Designing a minibinder against ribosomal protein L7/L12

An exposed strand poses a double chemical problem. Its backbone needs hydrogen-bond partners in the right register, while the greasy side chains beside it need a cover that does not push those partners away. Such a site is the subject here, on ribosomal protein L7/L12 from an unclassified Leptolyngbya, and the sequence may represent one domain of the protein. All structures and binding effects described below come from prediction, not from experiment.

Target sequence: MTSPPEEIIVECPNCKRWYEAWHRPSINRLIDNFSDEFIEKASTAICPYCNCKAALGIWLTNSVEQITIRVPQARFRRKSDRPLYALTLDHIDPTCRLSIMKVIRSITNLGLSDVKELLEHLPQILIEDRDQKKLESLKTTLEAAGAQVTIDYSSNQ

Starting binder, 64 residues: SSYYFSEKDMKDIENIIRRLGFHIPTINIVKEDGKIYLNIRDDDTGIIYRAYKEGDVWYYRRIQ

At the start, the binder's first strand pairs its backbone with the target's, I27 with target I67 and I29 with target E65. Binder F5 and the first helix's M10, I13 and E14 gather around target W59, while binder I17 covers target I69 and V71. Each design below mutates the running best, initially this starting binder, and is compared with it.

1. M10->K is predicted to boost binding. This position in the first helix rests against target W59 both as methionine and as lysine. Binder R18 gains contact with target V71 and binder I27 with target I67, while the salt bridge from binder E7 to target R78 disappears. Lysine can lay its carbon chain on an aromatic ring and leave its charge in water, which may suit this spot. K10 is carried forward.

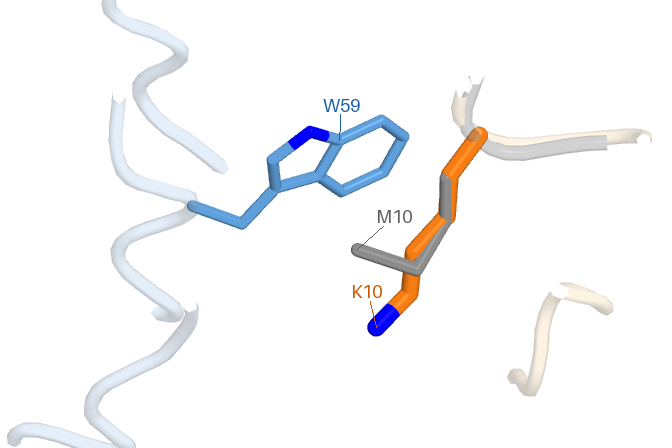
M10->K beside target W59, with the old side chain in gray, the new one in orange and target residues in blue. In every panel, a dashed line is a polar contact in that particular model; the text counts only contacts that most of the models share.

2. With I27->Y, the modelled interaction gets much weaker. The isoleucine, in the first strand, forms a backbone hydrogen bond with target I67 and nestles against target I67 and I69. With tyrosine, no reliable binding arrangement emerges. The larger ring may be hard to accommodate among its present neighbours. I27 stays.

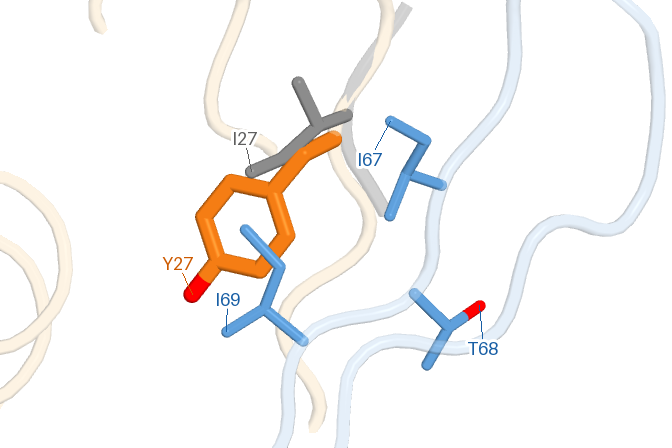
I27->Y with target I67, T68 and I69.

3. K10->F is expected to hurt badly. Lysine lies against target W59, whereas the phenylalanine variant cannot be placed on the target with confidence. An aromatic partner for tryptophan sounds attractive, but a rigid ring probably cannot adapt to this space as methionine and lysine do. K10 is retained.

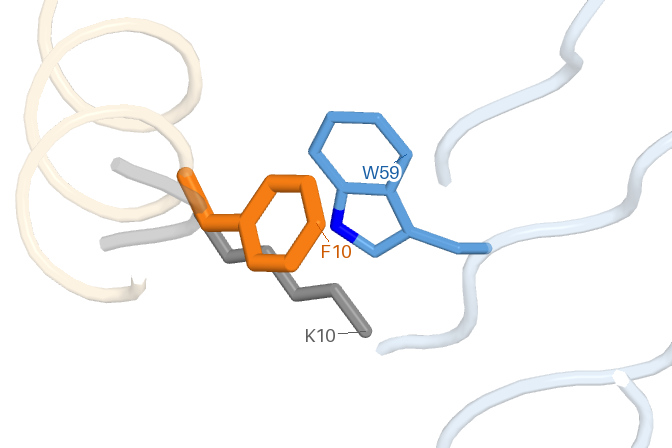
K10->F next to target W59.

4. K10->R leaves predicted binding about the same. Arginine keeps the contact with target W59, and the salt bridge between binder E7 and target R78 returns, while binder I29 loses touch with target I67. The result fits a preference for a long, flexible side chain at position 10. The running best keeps its lysine.

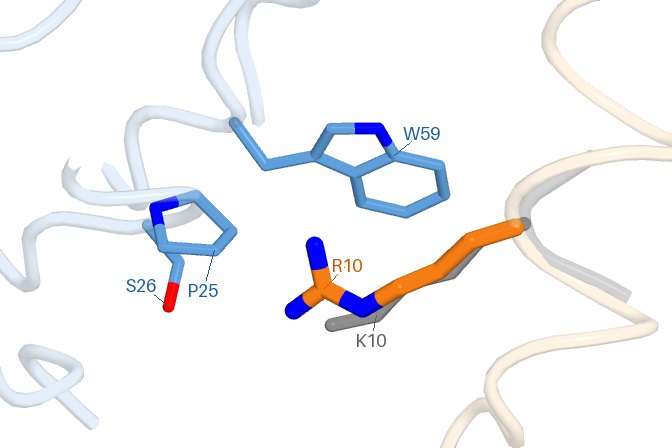
K10->R with the target's P25, S26 and W59.

5. N39->D is expected to help. The position lies in the binder's second strand, and neither residue makes a lasting contact with the target. The only contact change is that binder I29 stops leaning on target I67, which does not explain the gain. The new negative charge might act on the binder's own fold, but that is conjecture. D39 joins the running best.

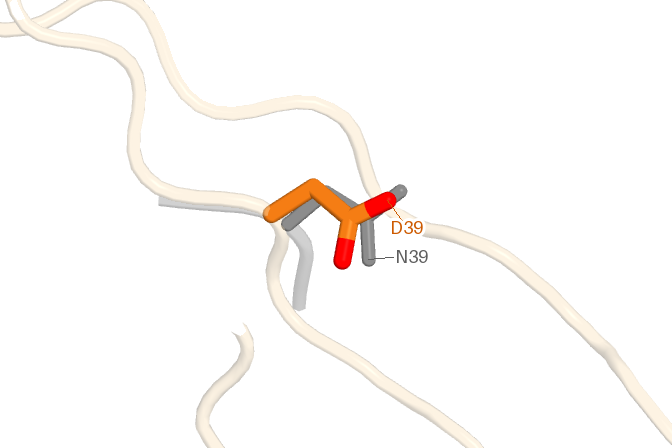
N39->D, with no target residue near enough to be drawn.

6. After P25->A, the modelled interaction gets stronger. Both residues make a backbone hydrogen bond from the first strand to target I69. Around them, binder H23 gains a backbone hydrogen bond with target V71, binder T26 a hydrogen bond to target T68, and binder F5 a contact with target I67. Packing of binder E14 on target V71 and of binder I27 on target I67 is lost. Proline restricts the backbone and lacks an amide hydrogen, so alanine plausibly lets the strands pair further while adding little bulk. A25 is kept.

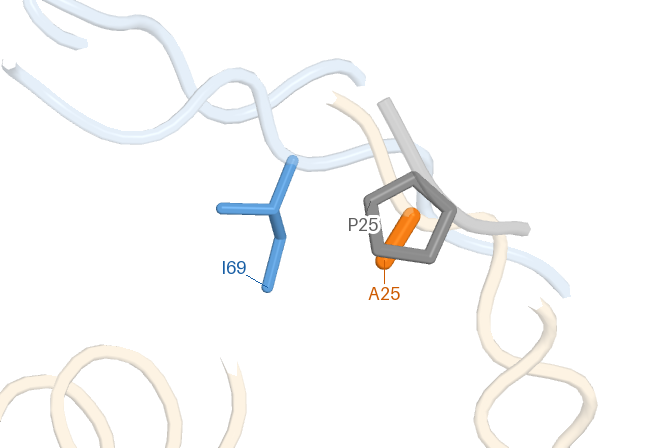
P25->A alongside target I69.

7. Together, F5->L and I17->L are predicted to boost binding. In the loop before the first helix, position 5 trades phenylalanine's contact with target I67 for leucine's contact with target W59. In the helix, L17 covers target I69 and V71 just as isoleucine does. Binder E14 gains packing against target P72, while binder R18 and I24 lose their contacts with target V71 and R70, respectively. The leucines may fit the hydrophobic surface better, though neither can be credited alone. Both are carried forward.

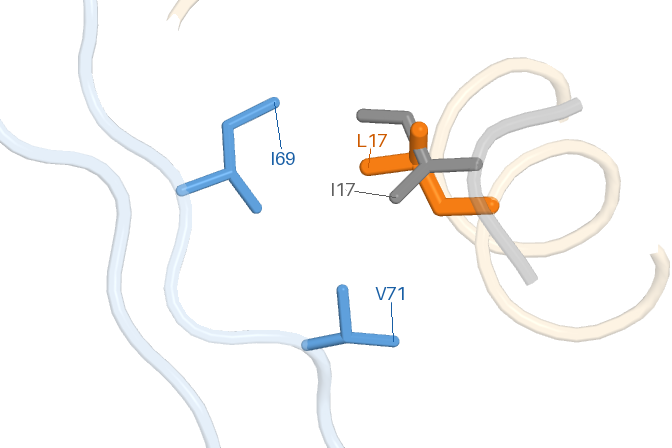
I17->L with target I69 and V71.

8. E14->I makes little difference to the modelled interaction. The glutamate, in the first helix, hydrogen-bonds to target W59 and lies against target W59 and P72. Isoleucine keeps only the P72 contact, while binder R18 returns to target V71 and binder I24 to target R70. The hydrogen bond therefore seems dispensable, or the regained packing offsets it. E14 remains.

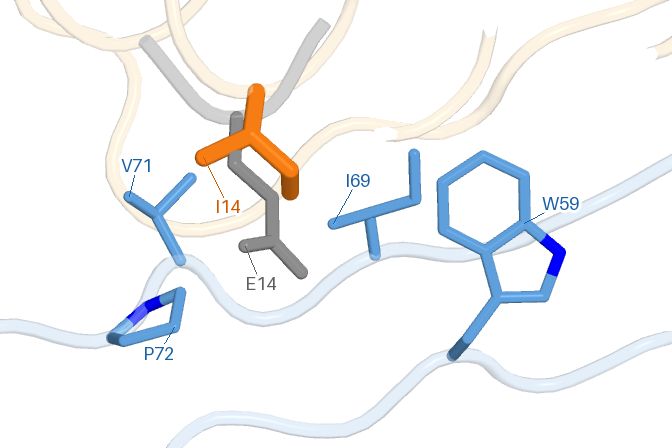
E14->I among target W59, I69, V71 and P72.

9. For H23->W, predicted binding is essentially unchanged. This loop residue keeps its backbone hydrogen bond with target V71, and the larger ring adds contacts with target V71 and Q73. Binder R18 and I24 again reach target V71 and R70. Extra contact evidently need not bring a better outcome, perhaps because this end of the interface is open to water. The running best retains H23.

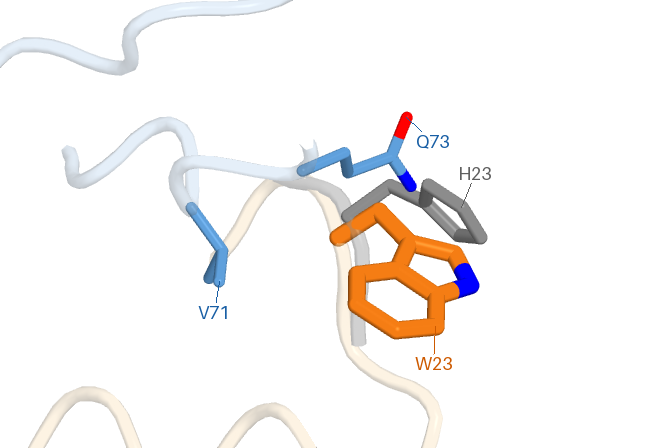
H23->W near target V71 and Q73.

10. The pair L17->Q and I29->S is predicted to diminish binding sharply. In the helix, L17 covers target I69 and V71. In the strand, I29 rests on target E65 and shares a backbone hydrogen bond with it. Neither polar replacement holds a stable contact, and the binder adopts a different pose. Losing hydrophobic side chains at both places may unseat it, but their separate effects are unknown. Both mutations are dropped.

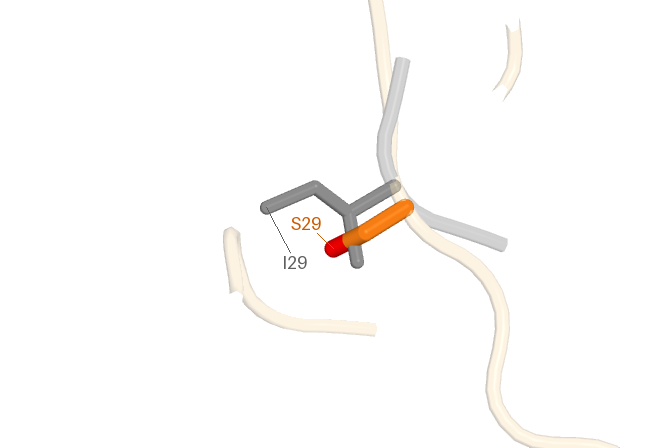
I29->S, with the old binder laid onto the new pose and no target residue close enough to be drawn.

11. L5->I is expected neither to help nor to hurt. Either isomer reaches from the loop to target W59, and no other contact changes. The position seems to accept a medium-sized aliphatic side chain regardless of where it branches. L5 stays.

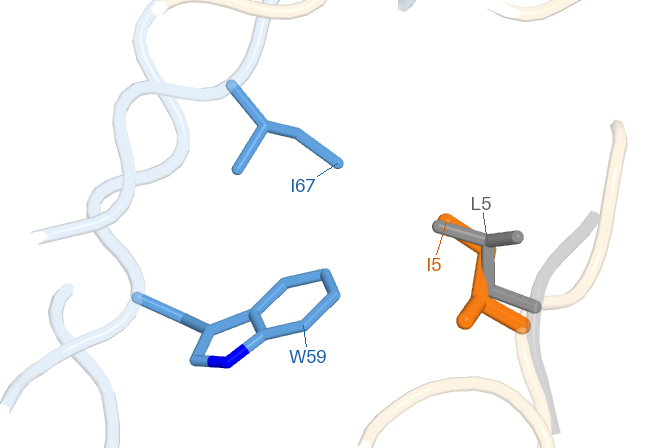
L5->I with target W59 and I67.

12. A25->F makes the modelled interaction far weaker. The backbone hydrogen bond with target I69 survives, and the ring adds a contact with target V71. Binder F22 and I24 also reach target Q73 and R70. However, binder L5, I13 and E14 all lose their packing against target W59. The bulky ring appears to buy local contact by levering the helix away from the tryptophan. Alanine is retained.

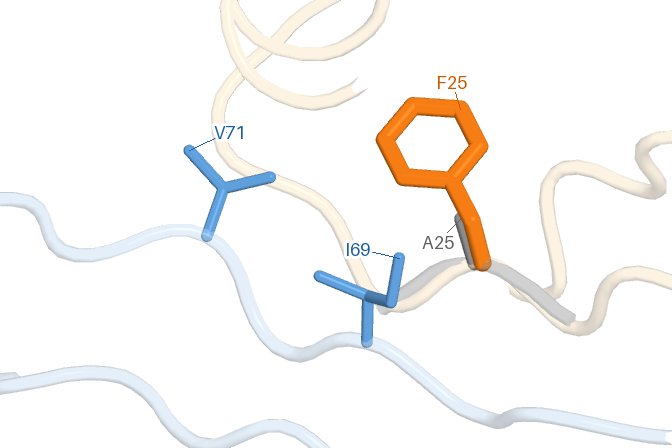
A25->F beside target I69 and V71.

13. Combining A25->L with T26->L is expected to hurt severely. In the running best, A25 pairs with the backbone of target I69, while T26 touches target Q66 and hydrogen-bonds to target T68. The double mutant finds no dependable placement. Crowding at position 25 would agree with design 12, but position 26 also loses its hydroxyl, so either change could be responsible. Neither is adopted.

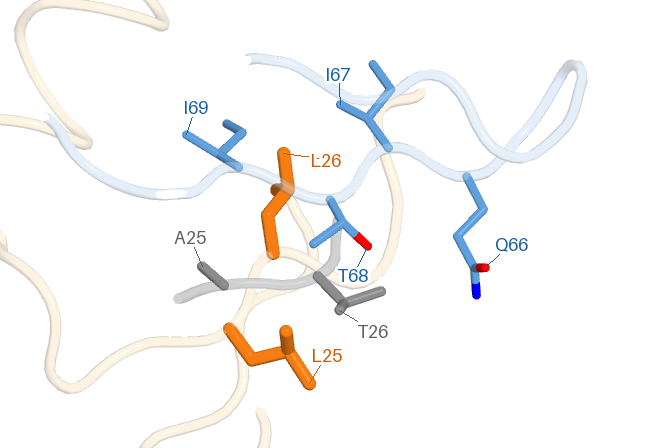
T26->L and A25->L, with the variant laid onto the earlier design's pose beside target Q66, I67, T68 and I69.

14. With S1->A and L17->G, predicted binding holds roughly steady. At the binder's N-terminus, serine only grazes target T61, whereas alanine settles against target V64 and I67. Glycine gives up leucine's cover of target I69 and V71, merely brushing V71, and binder T26 loses its hydrogen bond to target T68. The terminal contacts may compensate, or L17 may matter less than its packing suggests. The running best is unchanged.

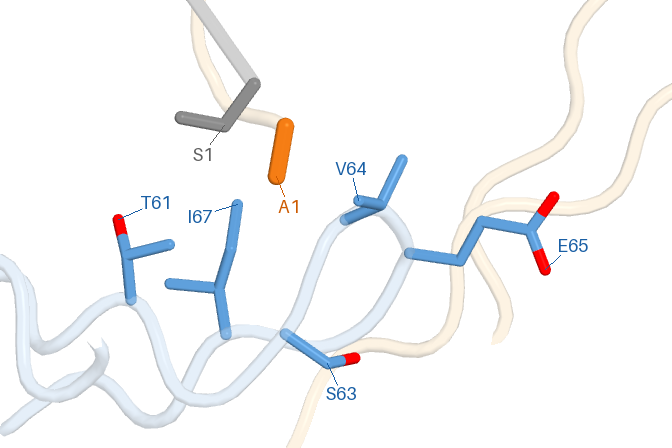
S1->A with target T61, S63, V64, E65 and I67.

15. I27->Y, now made on the current running best, has no clear effect on predicted binding. Tyrosine preserves the backbone hydrogen bond with target I67 and the contact with target I69, and it adds packing against target W59 and I67. Binder N28 also comes to rest on target Q66. The same mutation is very costly in design 2, so the intervening changes at positions 5, 17, 25 and 39 seem to make the ring tolerable, though which of them matters is unresolved. I27 is kept.

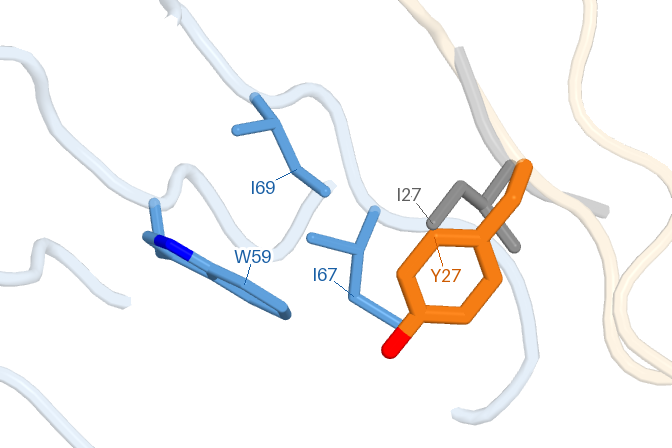
I27->Y with target W59, I67 and I69.

16. I13->V together with A25->L is predicted to diminish binding greatly. Before the change, I13 reaches from the helix to target W59 and A25 pairs with target I69. Afterwards, no convincing complex is found. Every design with a large side chain at position 25 fares poorly, which casts suspicion on the leucine, but shortening I13 may contribute too. Both mutations are discarded.

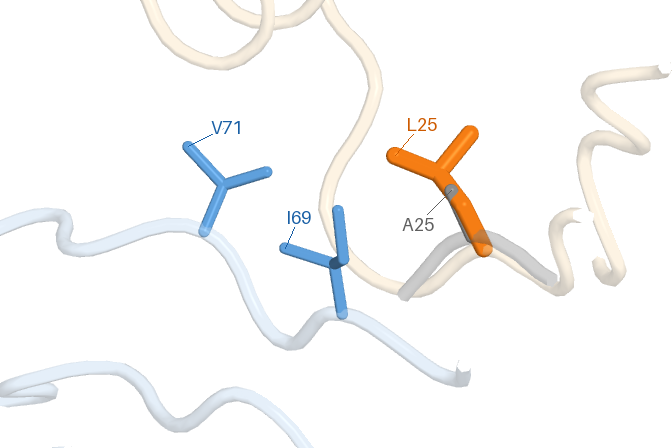
A25->L next to target I69 and V71.

17. Under T26->V, the modelled interaction becomes much weaker. Threonine lies against target Q66 and hydrogen-bonds to target T68, while the valine variant has no well-defined position on the target. Valine has nearly the same shape but no hydroxyl, suggesting that this face of the strand needs a polar group. The T68 bond may not be the whole explanation, since design 14 loses it at no net cost. T26 stays.

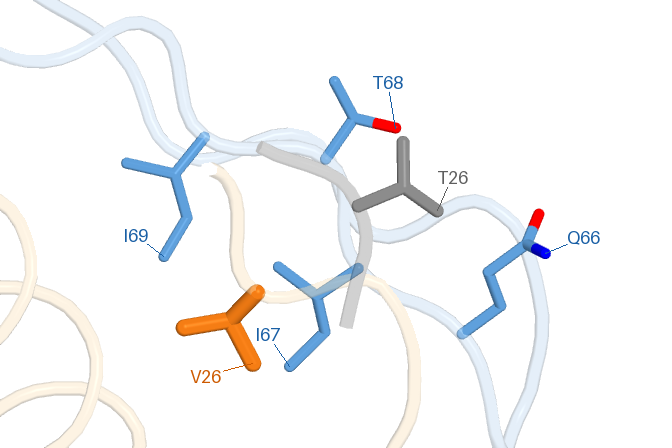
T26->V, with the variant laid onto the earlier design's pose beside target Q66, I67, T68 and I69.

The overall best is design 7, which carries F5->L, M10->K, I17->L, P25->A and N39->D. It is predicted to bind far better than the starting binder, and its interface is modelled with confidence.

Final sequence: SSYYLSEKDKKDIENILRRLGFHIATINIVKEDGKIYLDIRDDDTGIIYRAYKEGDVWYYRRIQ

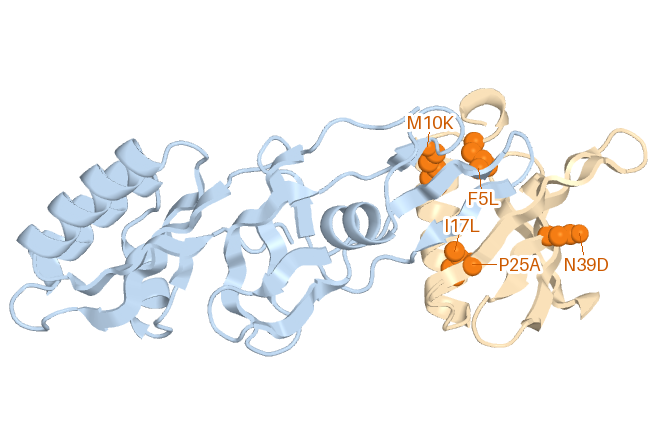
The whole final complex, with the target in pale blue, the binder in pale orange and the side chains that differ from the start as orange spheres.

Against this target, the predictions favor a binder whose H23, A25, I27 and I29 pair through their backbones with target V71, I69, I67 and E65, respectively. They favor a small residue at binder position 25, and threonine at 26 facing target Q66 and T68, with binder N28 also hydrogen-bonding to Q66. Isoleucine is the safer choice at 27, where tolerance of tyrosine depends on the surrounding sequence.

Around target W59, the favored binder has leucine or isoleucine at 5, flexible lysine or arginine at 10, and its original I13. Binder L17 covers target I69 and V71, although glycine is tolerated there alongside A1, and binder R18 hydrogen-bonds to the backbone of target P72. Binder positions 14 and 23 allow some latitude, and aspartate is preferred to asparagine at 39 for reasons the contacts do not reveal. The predictions argue against phenylalanine at 10, proline or bulk at 25, an aliphatic residue at 26, and making 17 and 29 polar together.